Scientist: The target is a bacterial winged helix-turn-helix transcriptional regulator, with this sequence: MSEWTFLTNHARVLMQLANQSQITARDLSSLIGITERSVRSIIADLEAEGYIEKLKEGRRVNYKIHTKLPFRHPTQKDHSIEKLLKALGCKPAK

The starting nanobody, numbered sequentially along its chain, is: DVQLQASGGGSVQAGGSLRLSCVASQNISRFRVLGWYRQVPGSQRERVALITYDHLIYAGSVEGRFTISRDNAKNSIYLQMNNLKPEDSAVYYCRARYNYDYWGQGTQVTVSS

A model of the two together, with the target as the first chain:
């Protein structure tokens, strides 16, 4: 039985990375309720399009979000993803 | 099918400059992401620079020294590399993406001190 929600898991991962730039795939898996494999796949998608950048600082991974990039779908292409993050109370590091 | 041909690599002294070129077999205006990556033997390929949705994104290690650009009329993507350092030595690969990634064959950059 599928249950719909307003946001995709890509959006949920993006928001969590915005709130916790050093959050692990394990923590994301637990918070969102999807497998670690799915989390890593979503991170790879976001990285491939330039929405996030993985930064290694010693043993830690830190995620930078490029908030000025537009939404992917043509109906929202004139808006940056920053609008989503702000609307939902996310506070990405600049 | 899209083919990318990378060129412009070579040997240069530290502090020098090189300009990499990547020619696509199709109009590059169709791609959402264009970029350059580099790889040192034994390491994973790392992102150097992207053009995505008209935004330019650079790795921190090259920001201010490298400039990515495109020329749609020549179906070409460029990477201008200034103030080169020995740690920039790598094989550089160009990338074009719409729904799938297409990669160039790579061009070697060697920076001597």
């Amino acid at each position: 039985m599928s249950e719909w929600t307003f946001l995709t898991n890509h959006a949920r991962v993006l928001m969590q990375l915005a709130n916790q730039s050093q959050i692990t795939a394990r923590d994301l898996s637990s918070l969102i309720g999807i497998t670690e494999r799915s989390v890593r796949s979503i991170i790879a998608d976001l990285e491939a399009e330039g929405y996030i950048e993985k930064l290694k600082e010693g043993r830690r991974v830190n995620y930078k979000i490029h908030t000025k990039l537009p939404f992917r779908h043509p109906t929202q292409k004139d808006h940056s993803i920053e609008k989503l993050l702000k609307a939902l109370g996310c506070k990405p590091a600049k | 099918d899209v083919q990318l041909q990378a060129s412009g690599g070579g040997s240069v002294q530290a502090g020098g400059s090189l300009r990499l070129s990547c020619v696509a077999s199709q109009n590059i205006s169709r791609f959402r992401v264009l970029g350059w990556y580099r790889q040192v033997p034994g390491s994973q390929r790392e992102r150097v620079a992207l053009i995505t949705y008209d935004h330019l994104i650079y790795a921190g290690s090259v920001e201010g020294r490298f400039t990515i650009s495109r020329d749609n009329a020549k179906n070409s993507i460029y990477l201008q590399m200034n103030n080169l350092k020995p740690e920039d030595s790598a094989v550089y690969y160009c990338r074009a993406r719409y729904n799938y990634d297409y990669w160039g064959q790579g061009t070697q950059v060697t920076v001597s001190s």

Colleague: Every structure and outcome here is a computed prediction, with no affinity measurement behind it.

Scientist: The first round combines R32Y in CDR1 with Y53M and Y58L in CDR2. The binder's Arg32 sits near the target's like-charged Arg72. Its Tyr53 hydrogen-bonds to target Glu49 and rests against Tyr51 and Pro70, while Tyr58 has no lasting contact.

Colleague: Predicted binding is about the same, so the start remains the incumbent. The pose shifts: Tyr32 meets target Pro74 and Lys77, but neither Met53 nor Leu58 holds a contact. Gains and losses may cancel.

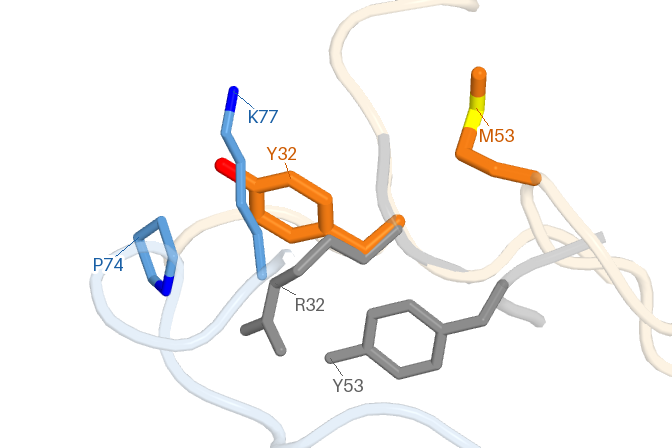
R32Y and Y53M with target Pro74 and Lys77, showing old side chains in gray, new ones in orange and target residues in blue. Throughout, dashed lines are the polar contacts of just the one model drawn; the text goes by what most predictions agree on, which may be fewer bonds.

Scientist: What about Y98F in CDR3, where tyrosine only grazes target Glu49?

Colleague: It is predicted to be tolerated, without displacing the incumbent. Phenylalanine grazes Glu49 too, suggesting the hydroxyl matters little.

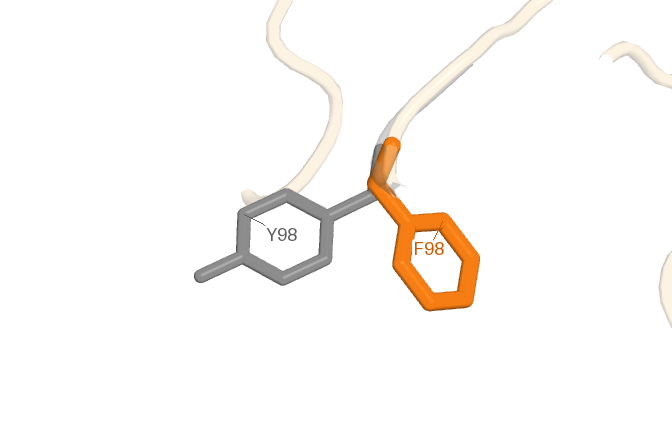
Y98F in close-up.

Scientist: And R95G? This CDR3 arginine leans on target Ala48 and hydrogen-bonds to its backbone.

Colleague: Computed binding goes down, with no reliable pose. Glycine has no side chain to reach Ala48, which probably costs an anchor.

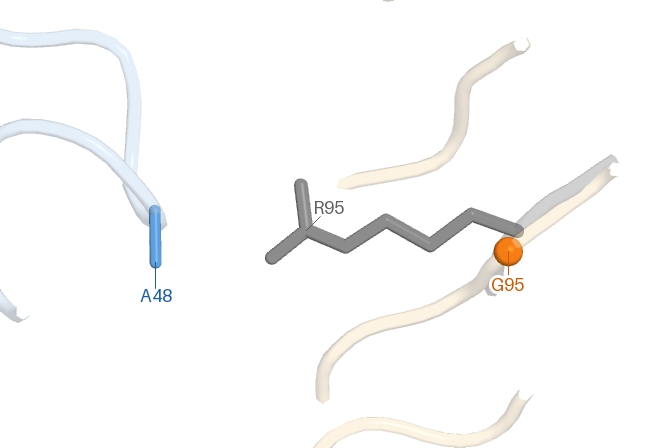
R95G with target Ala48.

Scientist: Y53P replaces the tyrosine touching target Glu49, Tyr51 and Pro70.

Colleague: That is predicted to be damaging, and the placement becomes uncertain. Proline lacks the aromatic surface and hydroxyl, and may also distort CDR2.

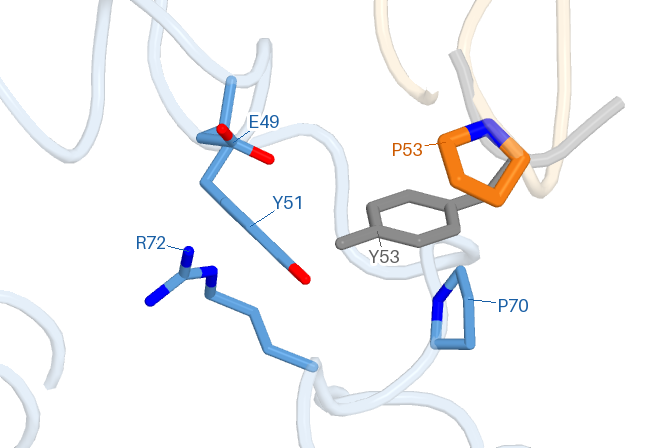
Y53P with target Glu49, Tyr51, Pro70 and Arg72.

Scientist: How does Y58N fare, given that Tyr58 has no regular partner on the target?

Colleague: The variant is less likely to bind, by the model, and has no dependable pose. Target contacts don't explain why.

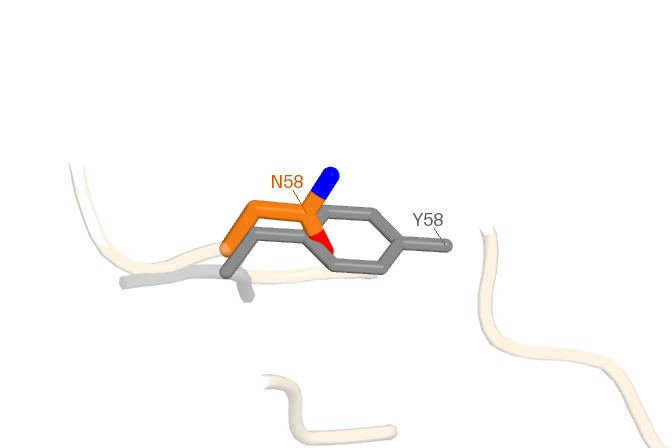
Y58N in close-up.

Scientist: And Y58W, a larger ring at that same noncontacting position?

Colleague: Predicted binding is weaker, again without a clear pose. Position 58 may help shape the binder itself, although leucine passed there alongside other replacements.

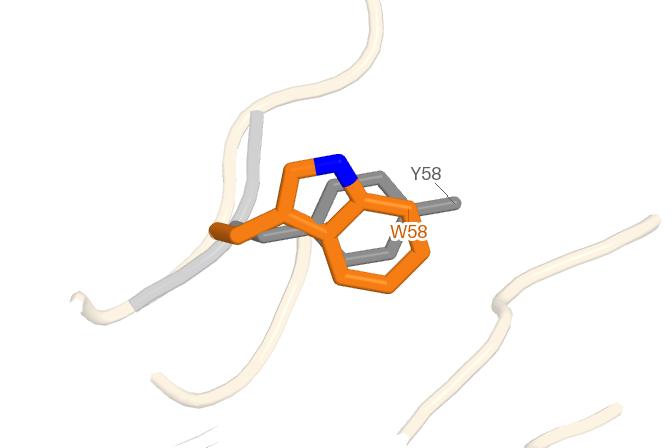
Y58W in close-up.

Scientist: L50S changes a CDR2 leucine that just brushes the target's Gly50.

Colleague: Computed binding falls, and the model cannot settle on a placement. Leucine's nonpolar bulk may support the binding face in a way that small, polar serine cannot.

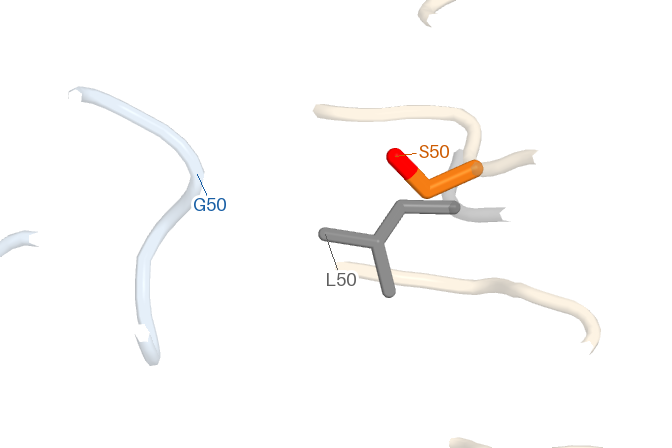
L50S with target Gly50.

Scientist: What if L50D puts a charge there, beside target Gly50?

Colleague: Aspartate is predicted to be damaging too, leaving the pose unresolved. That fits a need for hydrophobic bulk, and nearby target Glu49 may also repel it.

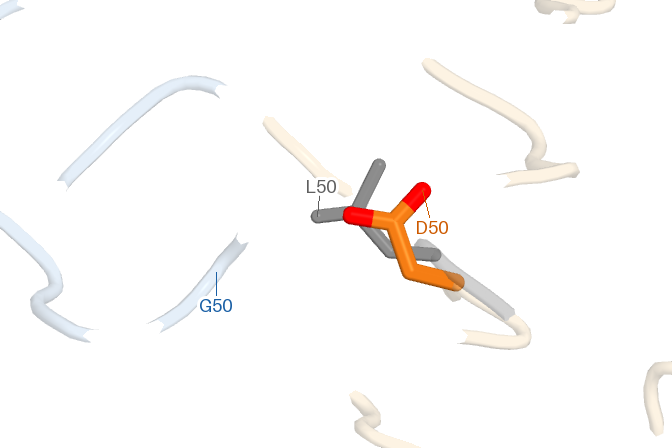
L50D with target Gly50.

Scientist: Next are T52F, Y53E and Y98H. In CDR2, Thr52 hydrogen-bonds to target Glu49's backbone and touches Leu69. Tyr53 meets Glu49, Tyr51 and Pro70, and Tyr98 skims Glu49.

Colleague: Together they weaken predicted binding and give no trustworthy pose. Crowding at 52 or an acid facing Glu49 could be responsible, but the effects can't be separated.

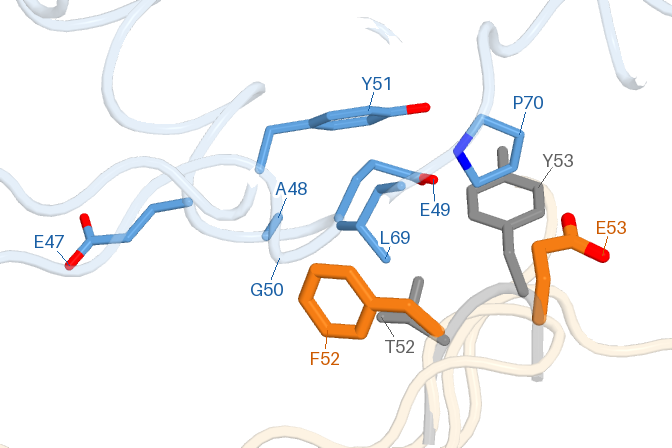
T52F and Y53E with the target's Glu47 to Tyr51 stretch, Leu69 and Pro70.

Scientist: What does Y98D do, replacing the tyrosine that skims target Glu49?

Colleague: Computed binding goes up, and this becomes the incumbent. Asp98 hardly touches Glu49 either, so the contacts offer no explanation. It might steady the arginine-rich CDR3.

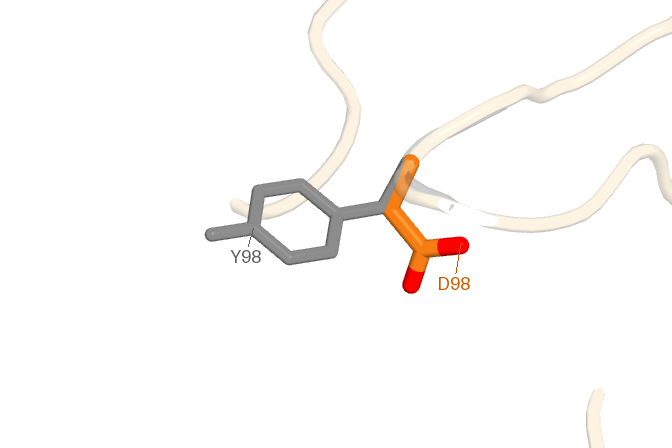
Y98D in close-up.

Scientist: Now R32W. In this incumbent, Arg32 forms a salt bridge with target Glu49 while still lying near Arg72.

Colleague: Predicted binding hardly moves, so Arg32 stays. Tryptophan rests on target Pro74, and framework Tyr37 gains a hydrogen bond to Ala48's backbone. Losing the salt bridge and Thr52's hydrogen bond may offset that.

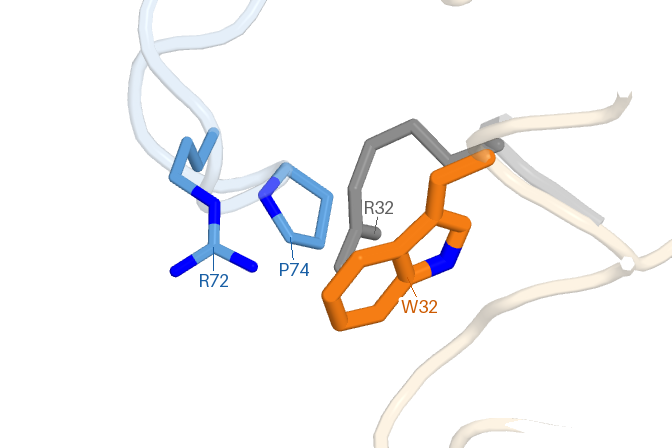
R32W with target Arg72 and Pro74.

Scientist: What about V33Q, Y53G and R95T? Val33 in CDR1 lies against target Glu49, Tyr53 meets Glu49, Tyr51 and Pro70, and Arg95 holds Ala48.

Colleague: By the model, this design is less likely to bind, with no convincing pose. Disturbing several contacts at once is a plausible cause, though no single replacement can be blamed.

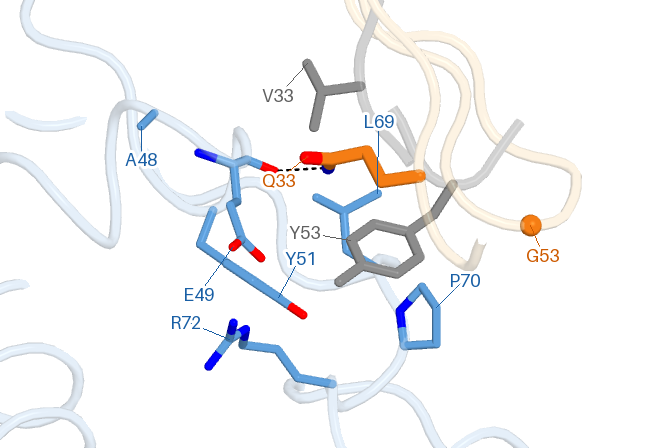
Y53G and V33Q with target Ala48, Glu49, Tyr51, Leu69, Pro70 and Arg72.

Scientist: And V33T alone, at that contact with target Glu49?

Colleague: It is predicted to be advantageous and joins Asp98 in the incumbent. Threonine, branched like valine, keeps the contact. The binder's Tyr53 trades its Glu49 hydrogen bond for one to Arg72's backbone, and framework Arg47 forms a salt bridge with target Glu53. The benefit may come from this resettling.

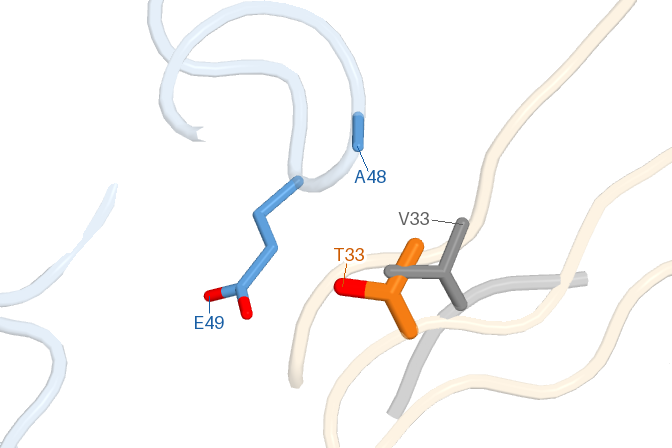
V33T with target Ala48 and Glu49.

Scientist: Then come R32K, Y53R and H55Y. Arg32 pairs with target Glu49 and touches Arg72. Tyr53 meets Pro70, Lys77 and Arg72's backbone. His55, in CDR2, hydrogen-bonds to Lys68's backbone and lies along Lys68 to Pro70.

Colleague: Predicted binding is far weaker, and no pose is credible. Arginine at 53 would face the target's positive Arg72 and Lys77, a possible cause, though the other replacements may contribute.

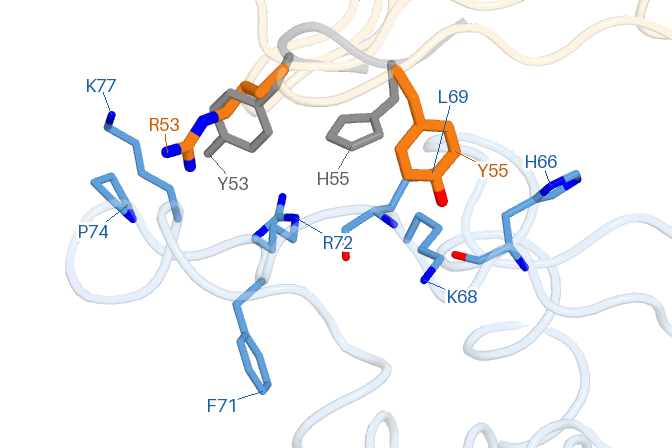
Y53R and H55Y with target residues including Lys68, Leu69, Arg72 and Lys77.

Scientist: How about R32W, T33I and Y53W? Arg32 contacts target Glu49 and Arg72, Thr33 touches Glu49, and Tyr53 meets Pro70, Arg72 and Lys77.

Colleague: Computed binding rises, and all three carry forward. Trp32 covers target Arg72, His73 and Pro74, while Ile33 touches Glu49 and Arg72. Trp53 spreads over Pro70, Arg72, Pro74 and Lys77, hydrogen-bonding to the backbone of Phe71 and Arg72. Broad rings suit prolines and long basic side chains, which may outweigh the binder's lost salt bridges at Arg32 and Arg47. R32W alone made little difference earlier, so the credit belongs to the combination.

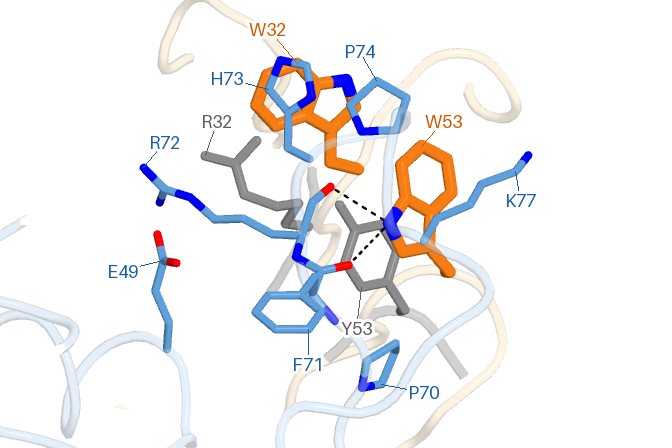
Y53W and R32W with target Glu49, Pro70 to Pro74, and Lys77.

Scientist: T52V, I57N and A59H are all in CDR2. Thr52 now touches target Pro70 and Arg72, Ile57 touches His66, and Ala59 has no stable contact.

Colleague: This set is more likely to bind, by the model, and becomes the incumbent. Val52 nestles against target Leu69 and Pro70. Asn57 touches Leu69 and hydrogen-bonds to Gly50's backbone. His59 reaches target Glu53, with which the binder's Arg47 regains its salt bridge. Nonpolar and polar groups seem better matched to their neighbors, though their individual shares are unknown.

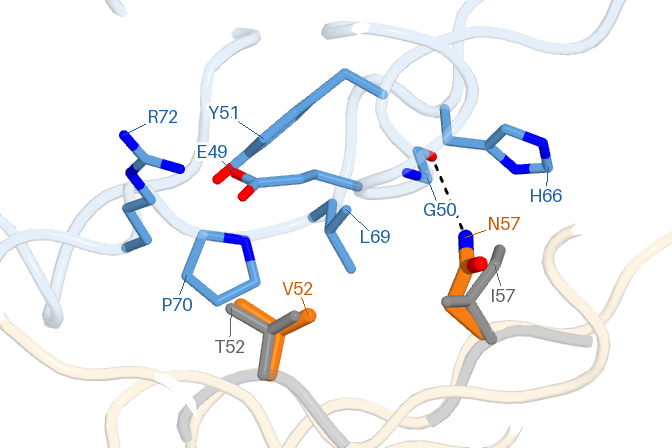
T52V and I57N with target residues including Gly50, His66, Leu69 and Pro70.

Scientist: And I28L, at a CDR1 position with no persistent target contact?

Colleague: Computed binding is essentially unchanged, so Ile28 stays. Leucine makes no lasting contact either, as might be expected of a similar side chain off the interface.

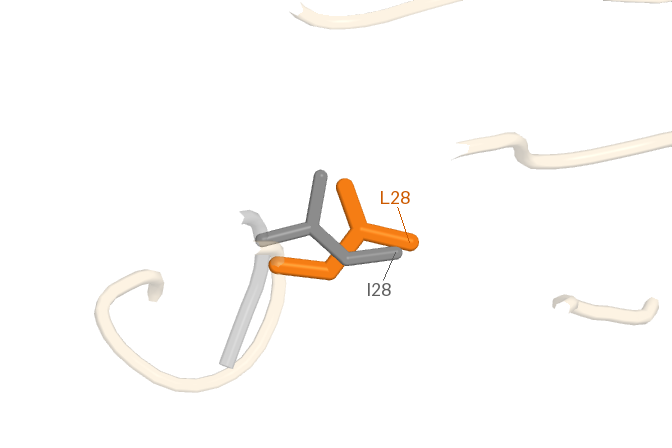
I28L in close-up.

Scientist: What about L50Y, W53Y and N57M? The binder's Leu50 now rests on target Glu49, Trp53 spans the loop from Pro70 to Lys77, and Asn57 meets Gly50 and Leu69.

Colleague: They are predicted to be severely damaging, with no secure pose, so the incumbent stands. Methionine cannot reproduce asparagine's hydrogen bond, tyrosine covers less than tryptophan, and a ring at 50 may crowd the interface. Any of these could matter.

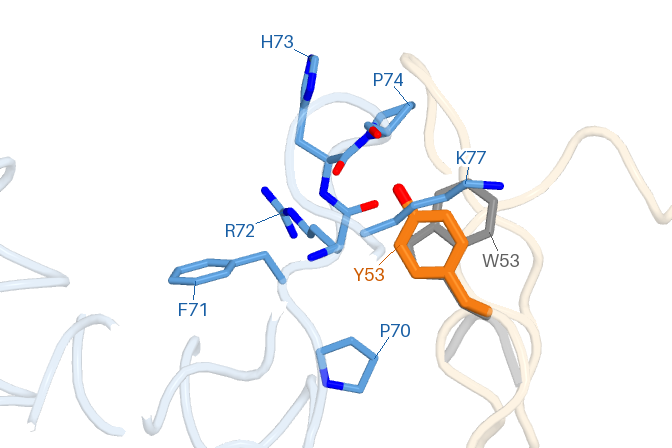
W53Y with target Pro70 to Pro74, and Lys77.

Scientist: Which design is best overall?

Colleague: The one carrying R32W, V33I, T52V, Y53W, I57N, A59H and Y98D. Its predicted binding is far stronger than the start's, and its modelled interface is confident. Its sequence is: DVQLQASGGGSVQAGGSLRLSCVASQNISRFWILGWYRQVPGSQRERVALIVWDHLNYHGSVEGRFTISRDNAKNSIYLQMNNLKPEDSAVYYCRARDNYDYWGQGTQVTVSS

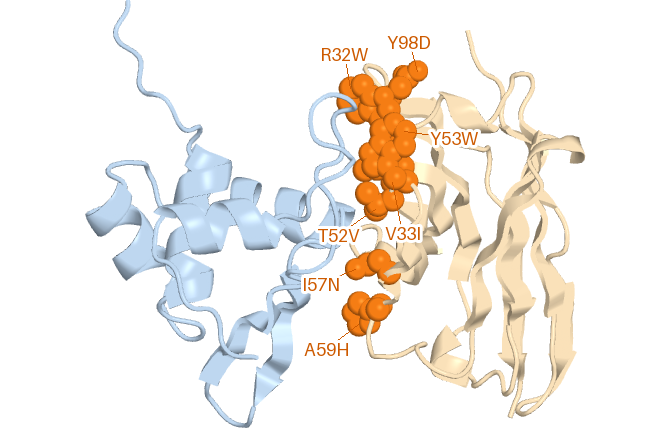
The final complex, with the target pale blue, the binder pale orange and side chains that differ from the start as orange spheres.

Scientist: So what does this target want from a binder?

Colleague: The predictions favor broad aromatic cover for the target's loop from Pro70 to Lys77, supplied by tryptophans at binder positions 32 and 53. Beside them, branched nonpolar residues fit: Ile33 and Leu50 against target Glu49, and Val52 against Leu69 and Pro70, which His55 also touches.

The target's acidic patch suits positive partners, with binder Arg95 and Arg97 at Glu49, and Arg47 at Glu53 alongside His59. Exposed target backbone takes hydrogen bonds from Tyr37 at Ala48, Arg47 at Glu47 and Asn57 at Gly50. Aspartate is favored at binder position 98, for unclear reasons.

The predictions disfavor glycine at 95, proline at 53, serine or aspartate at 50, and asparagine or tryptophan at 58, even though Tyr58 holds no target contact. Either charge at 53 also looks risky, although that evidence comes only from combined replacements.